User: How does an antibody cover a surface where greasy side chains lie mixed with amides and acids? That is the problem at this largely helical site on a DUF2513 domain-containing protein from Pseudomonas.

Target: MVRDKNFAKSILQFVEMHDQSRGVNTDMAKLALINYPAMGDSFNYHLDLLVGGGYLRREFTADHAQSFLLLTWTGHDLLETL

Starting Fv: VH: QVQLQQSDAELVKPGASVKISCKASGYILIYAADHWAKQKPEQGLEWIGYIELYNGETKYNEKFKGKATLTADKSSSTAYMQLNSLTSEDSAVYFCKRNVPLHWGQGTTLTVSS VL: DIQMTQSPASLSVSVGETVTITCRASENVDRKLAWYQQKQGKSPQLLVYAARSLLDGVPSRFSGSGSGTQYSLKINSLQSEDFGSYYCQHYAKYPPTFGGGTRLEIK

The predicted pose of the binder on its target:
């Protein structure tokens, strides 16, 4: 997998634009950003990079059936440079 | 908020072509895909295809290959669907949508009449 | 292509009744399923995504359920603004096909 800064930017933009009190439902982000099946692996790869880098925080429900994405302070900063 | 504005209704003769536009305004995603759907009265919705505005990649429902051609102008955030060799079976309302389901255009009515 | 069989095709009901609309996929769609409402002369509007997640702002009287090939949309205590057409759509693979629709009419 190769990092695509433009796709990473799109994930951050979607989270910023659709942010709610709990953050953005990850399934909603997938629905919006995965335009064809091969992008599913690319989405997971970029999400892992953004969470691991501290640009997004991912919070799971207690049963781990769903998760929500929250844009961090440094995630906002990154989005401004991309 | 993203807003999608489609071009006006069209009345055309059989055999002609038409080009329907879908322009987004507001906060716009870089990986913005524009999807198109057809709705005939009493027949529901059919997915036509999509175009990814950033890289120009397209995917078509096999039923619409040769009928529909999707293009985009990234700089104006506008997607286009051209429909060729029109017949009365192409009379329908055509919708665009982006960033999935929150952002549908208002629909463009196409009437193909001799 | 995955075939989406939606039932019933139409339904006449009174305000206050509970309605269930079903959608059967010809193969597993792994809960990659959306429900839309469409009012006469308007664009479709998303109600439910990922089979059971309500879009923010959708009344809690709506609920989605199902897995595999069997999915349902339930409307409890139906309100006058709920009449219109309802469509399911899978997004598990291309083409992302729609169900045939359910027209919900006042009795």
């Amino acid at each position: 997998m190769v990092r695509d800064k433009n796709f990473a930017k799109s994930i951050l933009q979607f989270v910023e634009m659709h942010d709610q009190s709990r953050g953005v439902n990850t399934d909603m982000a997938k629905l919006a950003l995965i335009n064809y099946p091969a992008m599913g692996d690319s989405f997971n790869y970029h999400l892992d990079l953004l969470v691991g880098g501290g640009y997004l925080r991912r919070e799971f429900t207690a049963d781990h059936a769903q998760s929500f994405l929250l844009l961090t302070w440094t995630g906002h900063d990154l989005l401004e440079t991309l | 908020q993203v807003q999608l504005q489609q071009s006006d209704a069209e009345l055309v003769k059989p055999g002609a072509s038409v080009k329907i536009s879908c322009k987004a305004s507001g906060y716009i995603l870089i990986y913005a895909a524009d999807h198109w759907a057809k709705q005939k009265p009493e027949q529901g919705l059919e997915w036509i295809g999509y175009i990814e505005l950033y890289n120009g990649e397209t995917k078509y429902n096999e039923k619409f290959k040769g009928k529909a051609t999707l293009t985009a102008d990234k700089s104006s955030s506008t997607a286009y669907m051209q429909l060729n060799s029109l017949t009365s079976e192409d009379s329908a309302v055509y919708f665009c949508k982006r960033n999935v389901p929150l952002h549908w255009g208002q629909g463009t009515t196409l009437t193909v009449s001799s | 292509d995955i075939q989406m069989t939606q039932s019933p095709a139409s339904l006449s009901v009174s305000v206050g009744e509970t309605v269930t609309i079903t959608c059967r996929a010809s193969e597993n769609v792994d809960r990659k399923l959306a429900w839309y409402q469409q009012k006469q002369g308007k664009s479709p509007q998303l109600l439910v995504y990922a089979a059971r997640s309500l879009l923010d702002g959708v009344p809690s009287r709506f609920s989605g359920s199902g897995s595999g090939t069997q999915y349902s949309l339930k409307i409890n205590s139906l309100q006058s603004e709920d009449f219109g057409s309802y469509y399911c759509q899978h997004y598990a693979k291309y083409p992302p096909t729609f169900g045939g629709g359910t027209r919900l009419e006042i009795k």

Expert: It has to shield the nonpolar groups from water while supplying hydrogen-bond partners for any polar groups it buries. All the structures and binding effects discussed here are computed predictions, not laboratory measurements. Numbering runs sequentially along each chain, and binder residues are marked VH or VL.

User: What happens with VH Y27→W + VH Y54→M?

Expert: VH Y27 lies against target Q13 and M17 and hydrogen-bonds to E16, while VH Y54 hydrogen-bonds to target N6. The pair is predicted to be tolerated, with no gain, so the starting design stays. Tryptophan rests on target F14, M17 and H18, methionine touches N6, and VH L29 loses contact with target M17. The new packing may offset the lost hydrogen bonds.

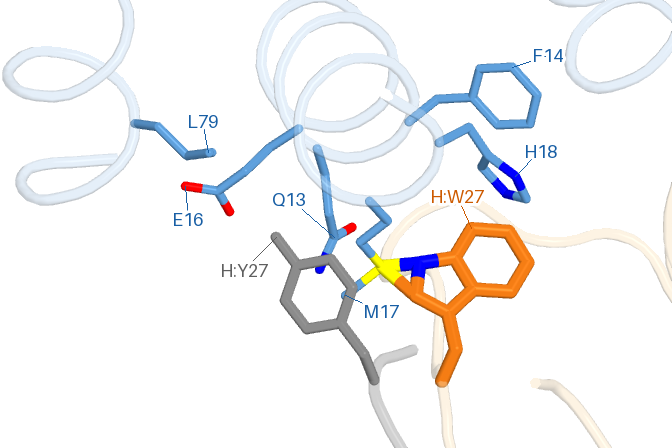
VH Y27→W, with the old side chain gray, the new one orange, and target Q13, F14, E16, M17 and H18 in blue. Each close-up shows one of several predicted models, with close polar atoms joined by dashes; the text goes by what most predictions agree on, which may be fewer bonds.

User: And VH L29→F?

Expert: The leucine contacts target Q13 and M17. The calculation finds little difference, and leucine is retained. Phenylalanine keeps both partners and adds target F14, while VL Y91 picks up target Y36. There seems to be room for a ring, but little reward for it.

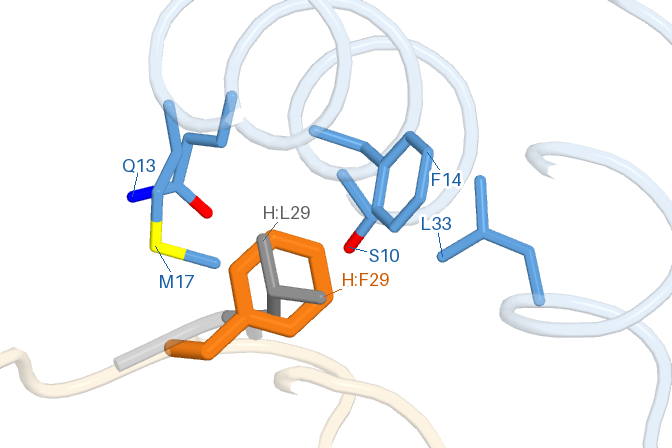
VH L29→F among target S10, Q13, F14, M17 and L33.

User: What about VH Y54→N?

Expert: This CDR-H2 tyrosine hydrogen-bonds to target N6. The substitution is predicted to be neutral and is not kept. Asparagine makes no lasting contact with the target, which suggests that the original bond is worth little, perhaps because water can replace it.

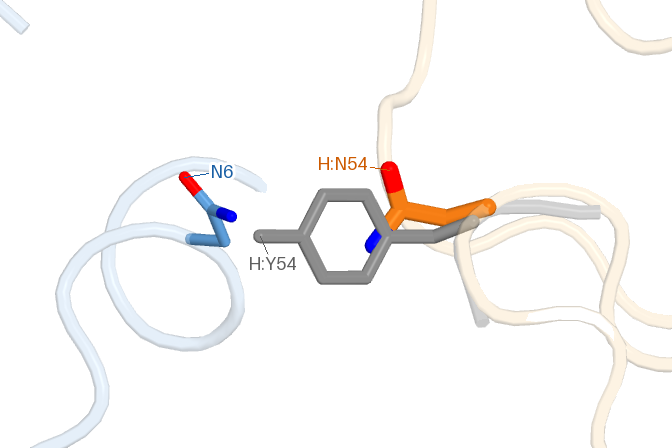
VH Y54→N beside target N6.

User: How does VL Y91→G + VL Y94→T fare?

Expert: In CDR-L3, VL Y91 rests on target L31, and VL Y94 lies against target N35 and Y36, hydrogen-bonding to the N35 backbone. The result is a large predicted loss, and both tyrosines stay. No reliable bound arrangement emerges, so new contacts cannot be described. Removing two rings may strip away packing, and glycine may loosen the loop, but neither substitution can be blamed separately.

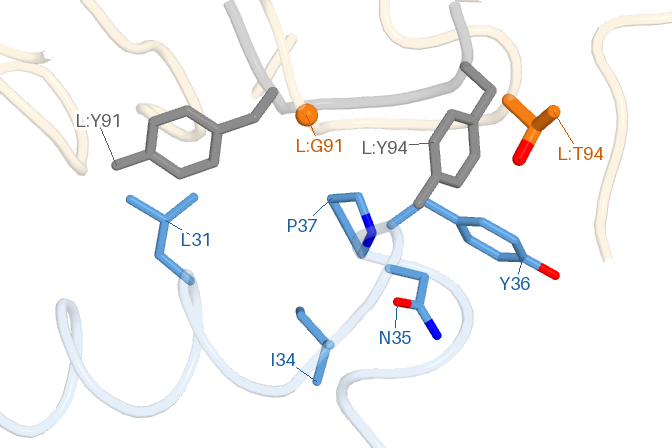
VL Y91→G + VL Y94→T with target L31, I34, N35, Y36 and P37.

User: What does VL A50→K + VL Y94→H do?

Expert: VL A50 touches target D27, and VL Y94 has those same contacts with target N35 and Y36. Predicted binding is essentially unchanged, so neither is adopted. Lysine forms a salt bridge with target D27. Histidine preserves the bond to the target N35 backbone and meets Y36 and P37. Pairing charges costs them some hydration, which may explain why no net benefit appears.

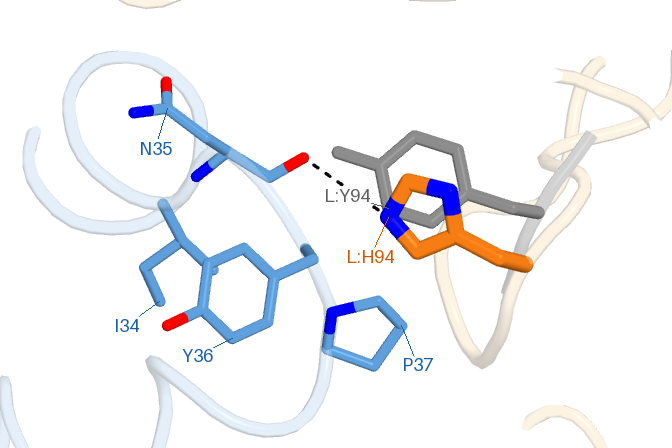
VL Y94→H near target I34, N35, Y36 and P37.

User: Does VH I28→E make a difference?

Expert: The isoleucine only grazes target Q13. Glutamate is predicted to be tolerated without advantage, and the starting design stands. Its contact with target Q13 is just as marginal, so this side chain probably contributes little to the interface.

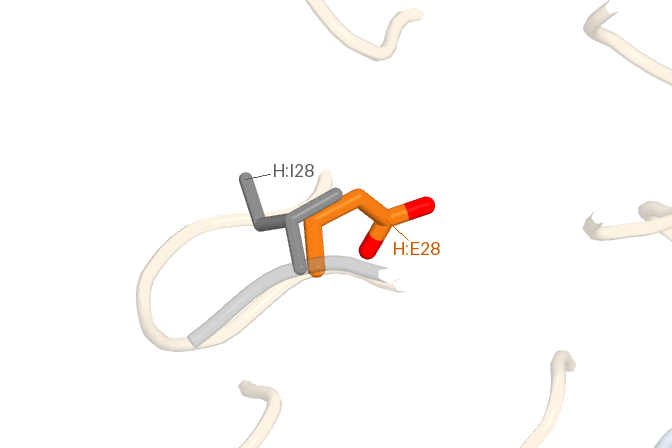
VH I28→E, with no target residue near enough to be drawn.

User: And VH Y54→H?

Expert: The tyrosine's hydrogen bond to target N6 is again at stake. The calculation favors neither version, so tyrosine remains. Like asparagine, histidine finds no steady partner on the target, further suggesting that this contact is dispensable.

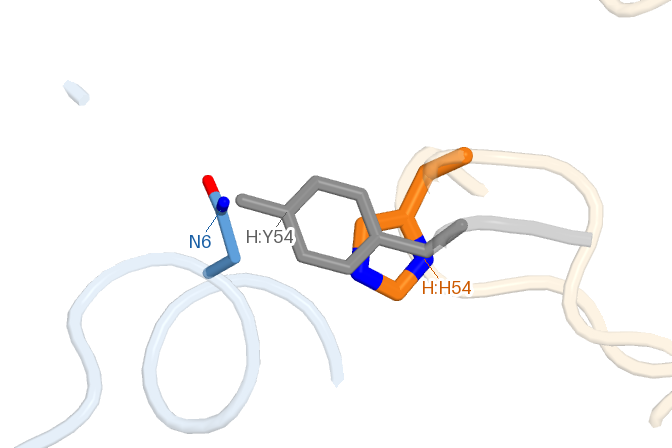
VH Y54→H beside target N6.

User: What comes of VH I30→T?

Expert: In CDR-H1, the isoleucine lies against target N6 and K9, and its backbone hydrogen-bonds to Q13. Threonine brings a predicted gain and gives the best design so far. It drops the target K9 contact, keeps the others and adds a side-chain hydrogen bond to Q13. Being branched like isoleucine, it probably preserves the local shape while offering a hydroxyl to polar neighbours.

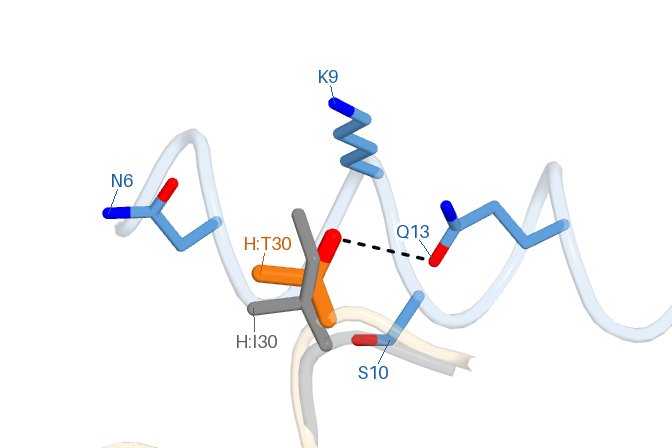
VH I30→T among target N6, K9, S10 and Q13.

User: With VH T30 in place, what about VH A32→N + VH V100→L?

Expert: VH A32 has no steady target contact, while VH V100, in CDR-H3, touches target F14 and H18. The calculation favors the pair, and both are carried forward. Leucine reaches target M17 as well as F14 and H18. Asparagine has no regular target partner, and VH Y50 loses contact with target Y36. Fuller coverage of a mostly nonpolar patch is plausible, but so is an indirect effect of asparagine, and the two cannot be separated.

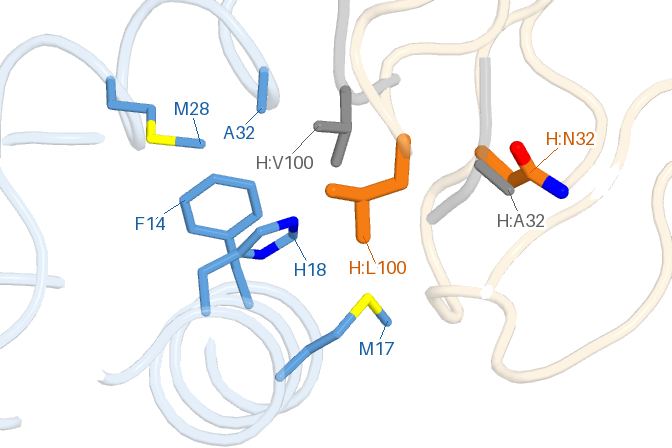
VH A32→N + VH V100→L with target F14, M17, H18, M28 and A32.

User: How about VH L29→V?

Expert: The leucine now sits against target Q13, F14 and L33. Valine is predicted to be damaging and is dropped. It touches target S10, Q13 and F14 but misses L33. Elsewhere, VH P101 gains target M28, while VH Y27 loses its bond to target E16 and VH T30 its contact with target N6. Since phenylalanine is tolerated in the starting design, valine may simply be too short.

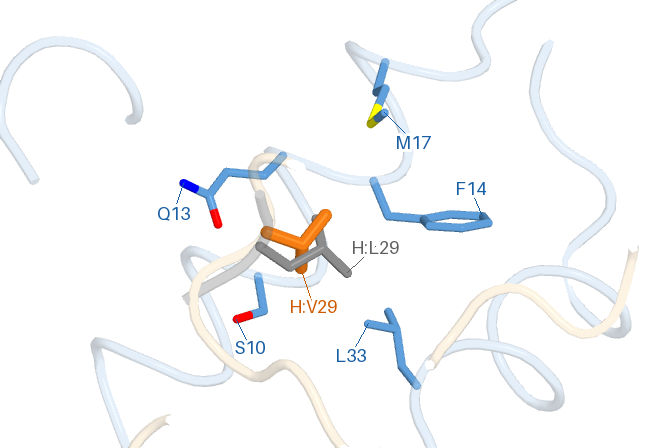
VH L29→V among target S10, Q13, F14, M17 and L33.

User: What is expected for VH Y31→I?

Expert: The tyrosine lies against target D4, N6 and F7, hydrogen-bonding to D4 through its side chain and to S10 through its backbone. A loss is predicted, so tyrosine stays. Isoleucine keeps the backbone bond and touches target N6, F7 and S10, but it cannot offer D4 a hydroxyl. That is a likely cause, although the bond from VH H35 to target N35 also disappears.

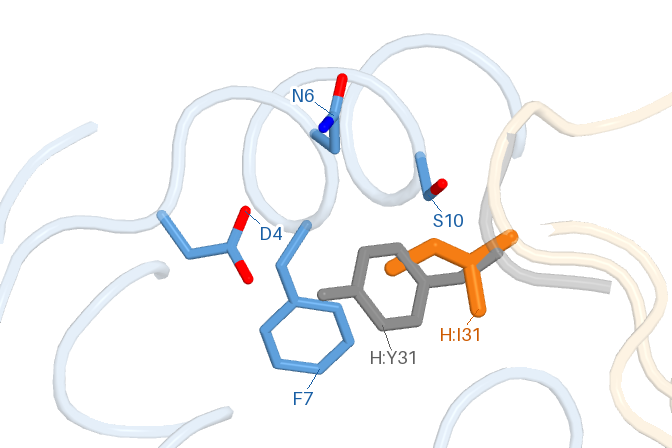
VH Y31→I with target D4, N6, F7 and S10.

User: And VL Y94→L?

Expert: In the best design so far, this tyrosine rests on target Y36, without its earlier bond to N35. Leucine is predicted to be advantageous and is adopted. It also rests on target Y36, and VH Y50 regains contact with that ring, while VH Y27 loses its bond to target E16. A more compact hydrophobic side chain may let both chains fit around target Y36.

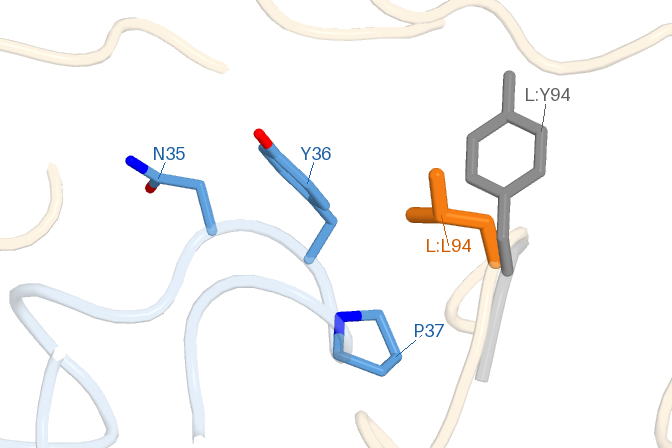
VL Y94→L near target N35, Y36 and P37.

User: What follows from VH P101→G + VL S53→N?

Expert: VH P101 only brushes target H18 and M28, and VL S53 hydrogen-bonds to target Q66. The calculation strongly disfavors this design, and it is set aside. Glycine has no steady target contact, and asparagine merely skims target N25, D27 and Q66. Other contacts shift: VH K59 leaves target Y36 and VL A50 leaves target D27, while new ones include VH L100 with target L31. Either a looser loop or the missing serine bond could be responsible.

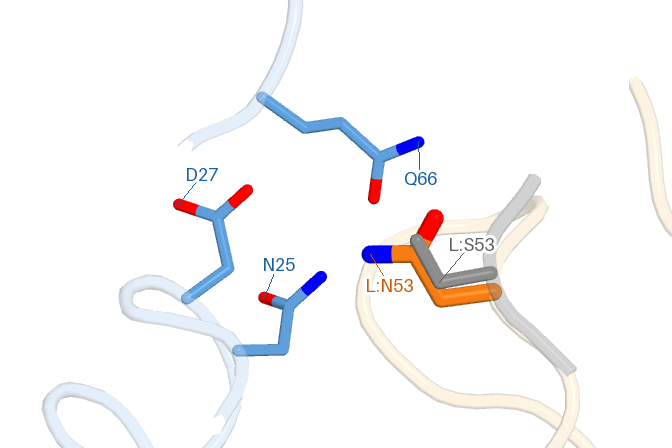
VL S53→N with target N25, D27 and Q66.

User: What does VH P101→G do alone?

Expert: The proline has just those glancing contacts with target H18 and M28. Its replacement again gives a large predicted loss and is rejected, so glycine is enough to do the damage. It makes no lasting target contact. VH Y31 loses its bond to target D4 and its packing on N6, bonding to N35 instead, and VH K59 leaves target Y36. Proline restricts the backbone, so it probably holds CDR-H3 in a shape that positions the wider interface.

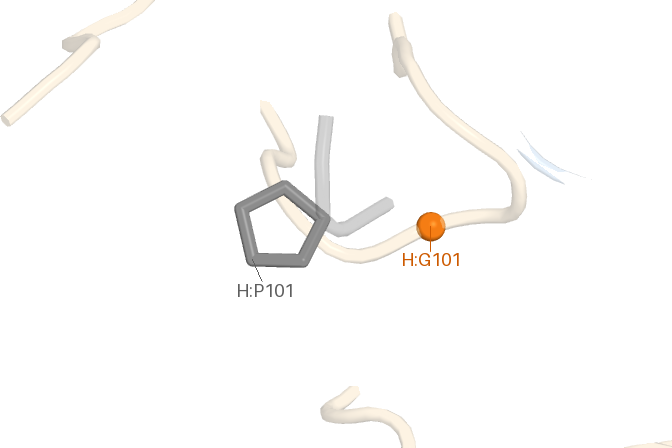
VH P101→G, with the old binder overlaid on the new pose and no target residue close enough to draw.

User: And its neighbour, VH L102→P?

Expert: The leucine is now only just in reach of target L31. Proline is disfavored by the calculation and is not kept. It does pack against target M28, so the contacts do not explain the result. Its backbone constraint may be unsuitable at this point in the loop.

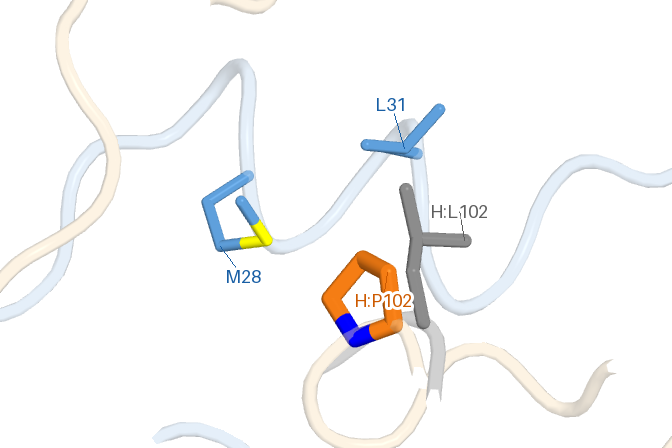
VH L102→P near target M28 and L31.

User: How does VH Y31→F compare?

Expert: The tyrosine bonds to target D4 and lies against D4, N6 and F7. Removing its hydroxyl produces a predicted loss, so tyrosine is retained. Phenylalanine keeps only the contact with target F7 and the backbone bond to S10. The hydroxyl therefore seems both to engage the acid and to seat the ring.

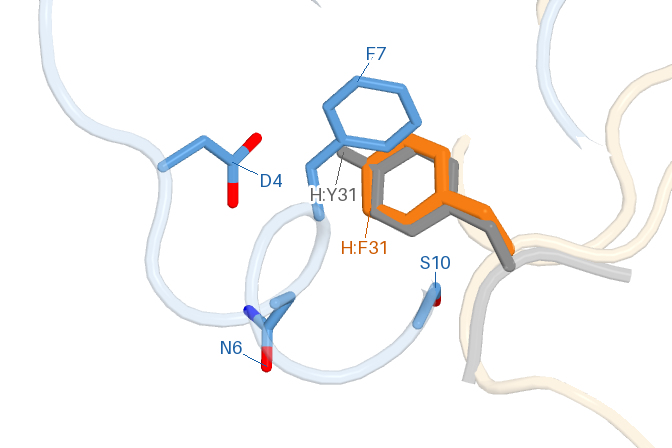
VH Y31→F with target D4, N6, F7 and S10.

User: What about VH Y31→W?

Expert: It replaces the same tyrosine at target D4, N6, F7 and S10. This too is predicted to be damaging and is discarded. Tryptophan spreads over target N6, F7, S10 and M39 and keeps the backbone bond, but makes none to D4. All three replacements lack that bond, and extra surface apparently cannot compensate.

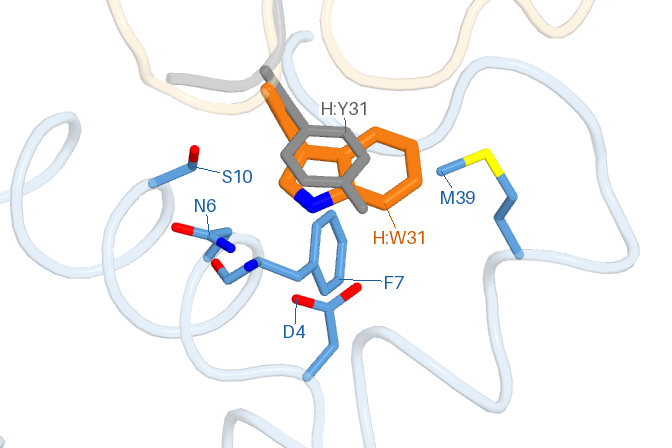
VH Y31→W among target D4, N6, F7, S10 and M39.

User: What does VH Y54→N do in the best design so far?

Expert: Here the tyrosine both touches and hydrogen-bonds to target N6. No appreciable change is predicted, and tyrosine stays. Asparagine again lacks a steady target contact, so this interaction appears optional in both backgrounds.

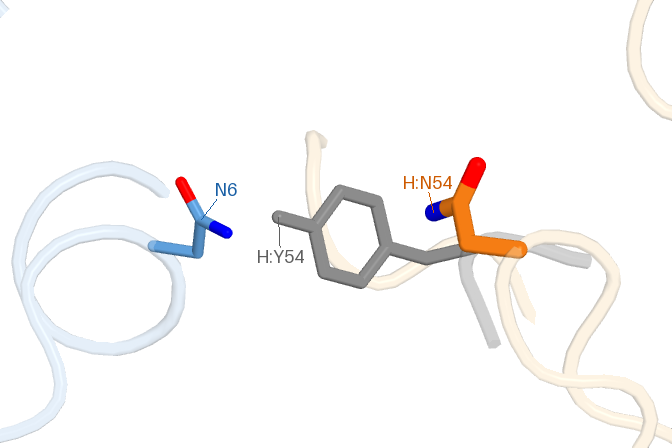
VH Y54→N next to target N6.

User: Which design is best overall?

Expert: The one carrying VH I30→T + VH A32→N + VH V100→L + VL Y94→L. It shows a large predicted gain over the start, and its interface is modelled with confidence.

Final design: VH: QVQLQQSDAELVKPGASVKISCKASGYILTYNADHWAKQKPEQGLEWIGYIELYNGETKYNEKFKGKATLTADKSSSTAYMQLNSLTSEDSAVYFCKRNLPLHWGQGTTLTVSS VL: DIQMTQSPASLSVSVGETVTITCRASENVDRKLAWYQQKQGKSPQLLVYAARSLLDGVPSRFSGSGSGTQYSLKINSLQSEDFGSYYCQHYAKLPPTFGGGTRLEIK

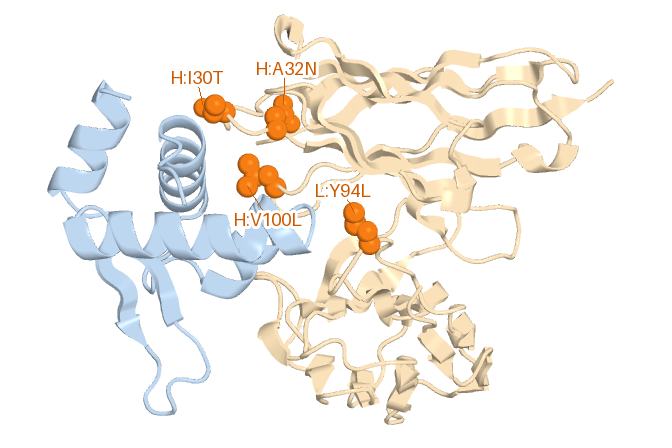
The whole final complex, with the target pale blue, the binder pale orange and the side chains that differ from the start as orange spheres.

User: What does this target want from a binder?

Expert: The predictions favor well-placed hydroxyls in CDR-H1: threonine at VH 30 for target Q13, and tyrosine at VH 31 for target D4. Around target F14, they favor hydrophobic side chains with enough reach: leucine at VH 29, where phenylalanine is also tolerated, and leucine at VH 100, though its benefit is seen only together with VH N32.

At target Y36, they prefer leucine to tyrosine at VL 94, alongside VH Y50, E57 and K59. The modelled interface also includes hydrogen bonds from VH H35 and N99 to target N35, and the rings of VL Y49 and Y91 on target L31. Proline at VH 101 is strongly favored over glycine, probably for loop shape.

The substitutions tried at VH 27, 28 and 54 and at VL 50, some only in pairs, change predicted binding little. The calculations argue against shortening VH L29, replacing VH Y31, putting glycine at VH 101 or proline at VH 102, and trading both VL Y91 and Y94 for small residues at once.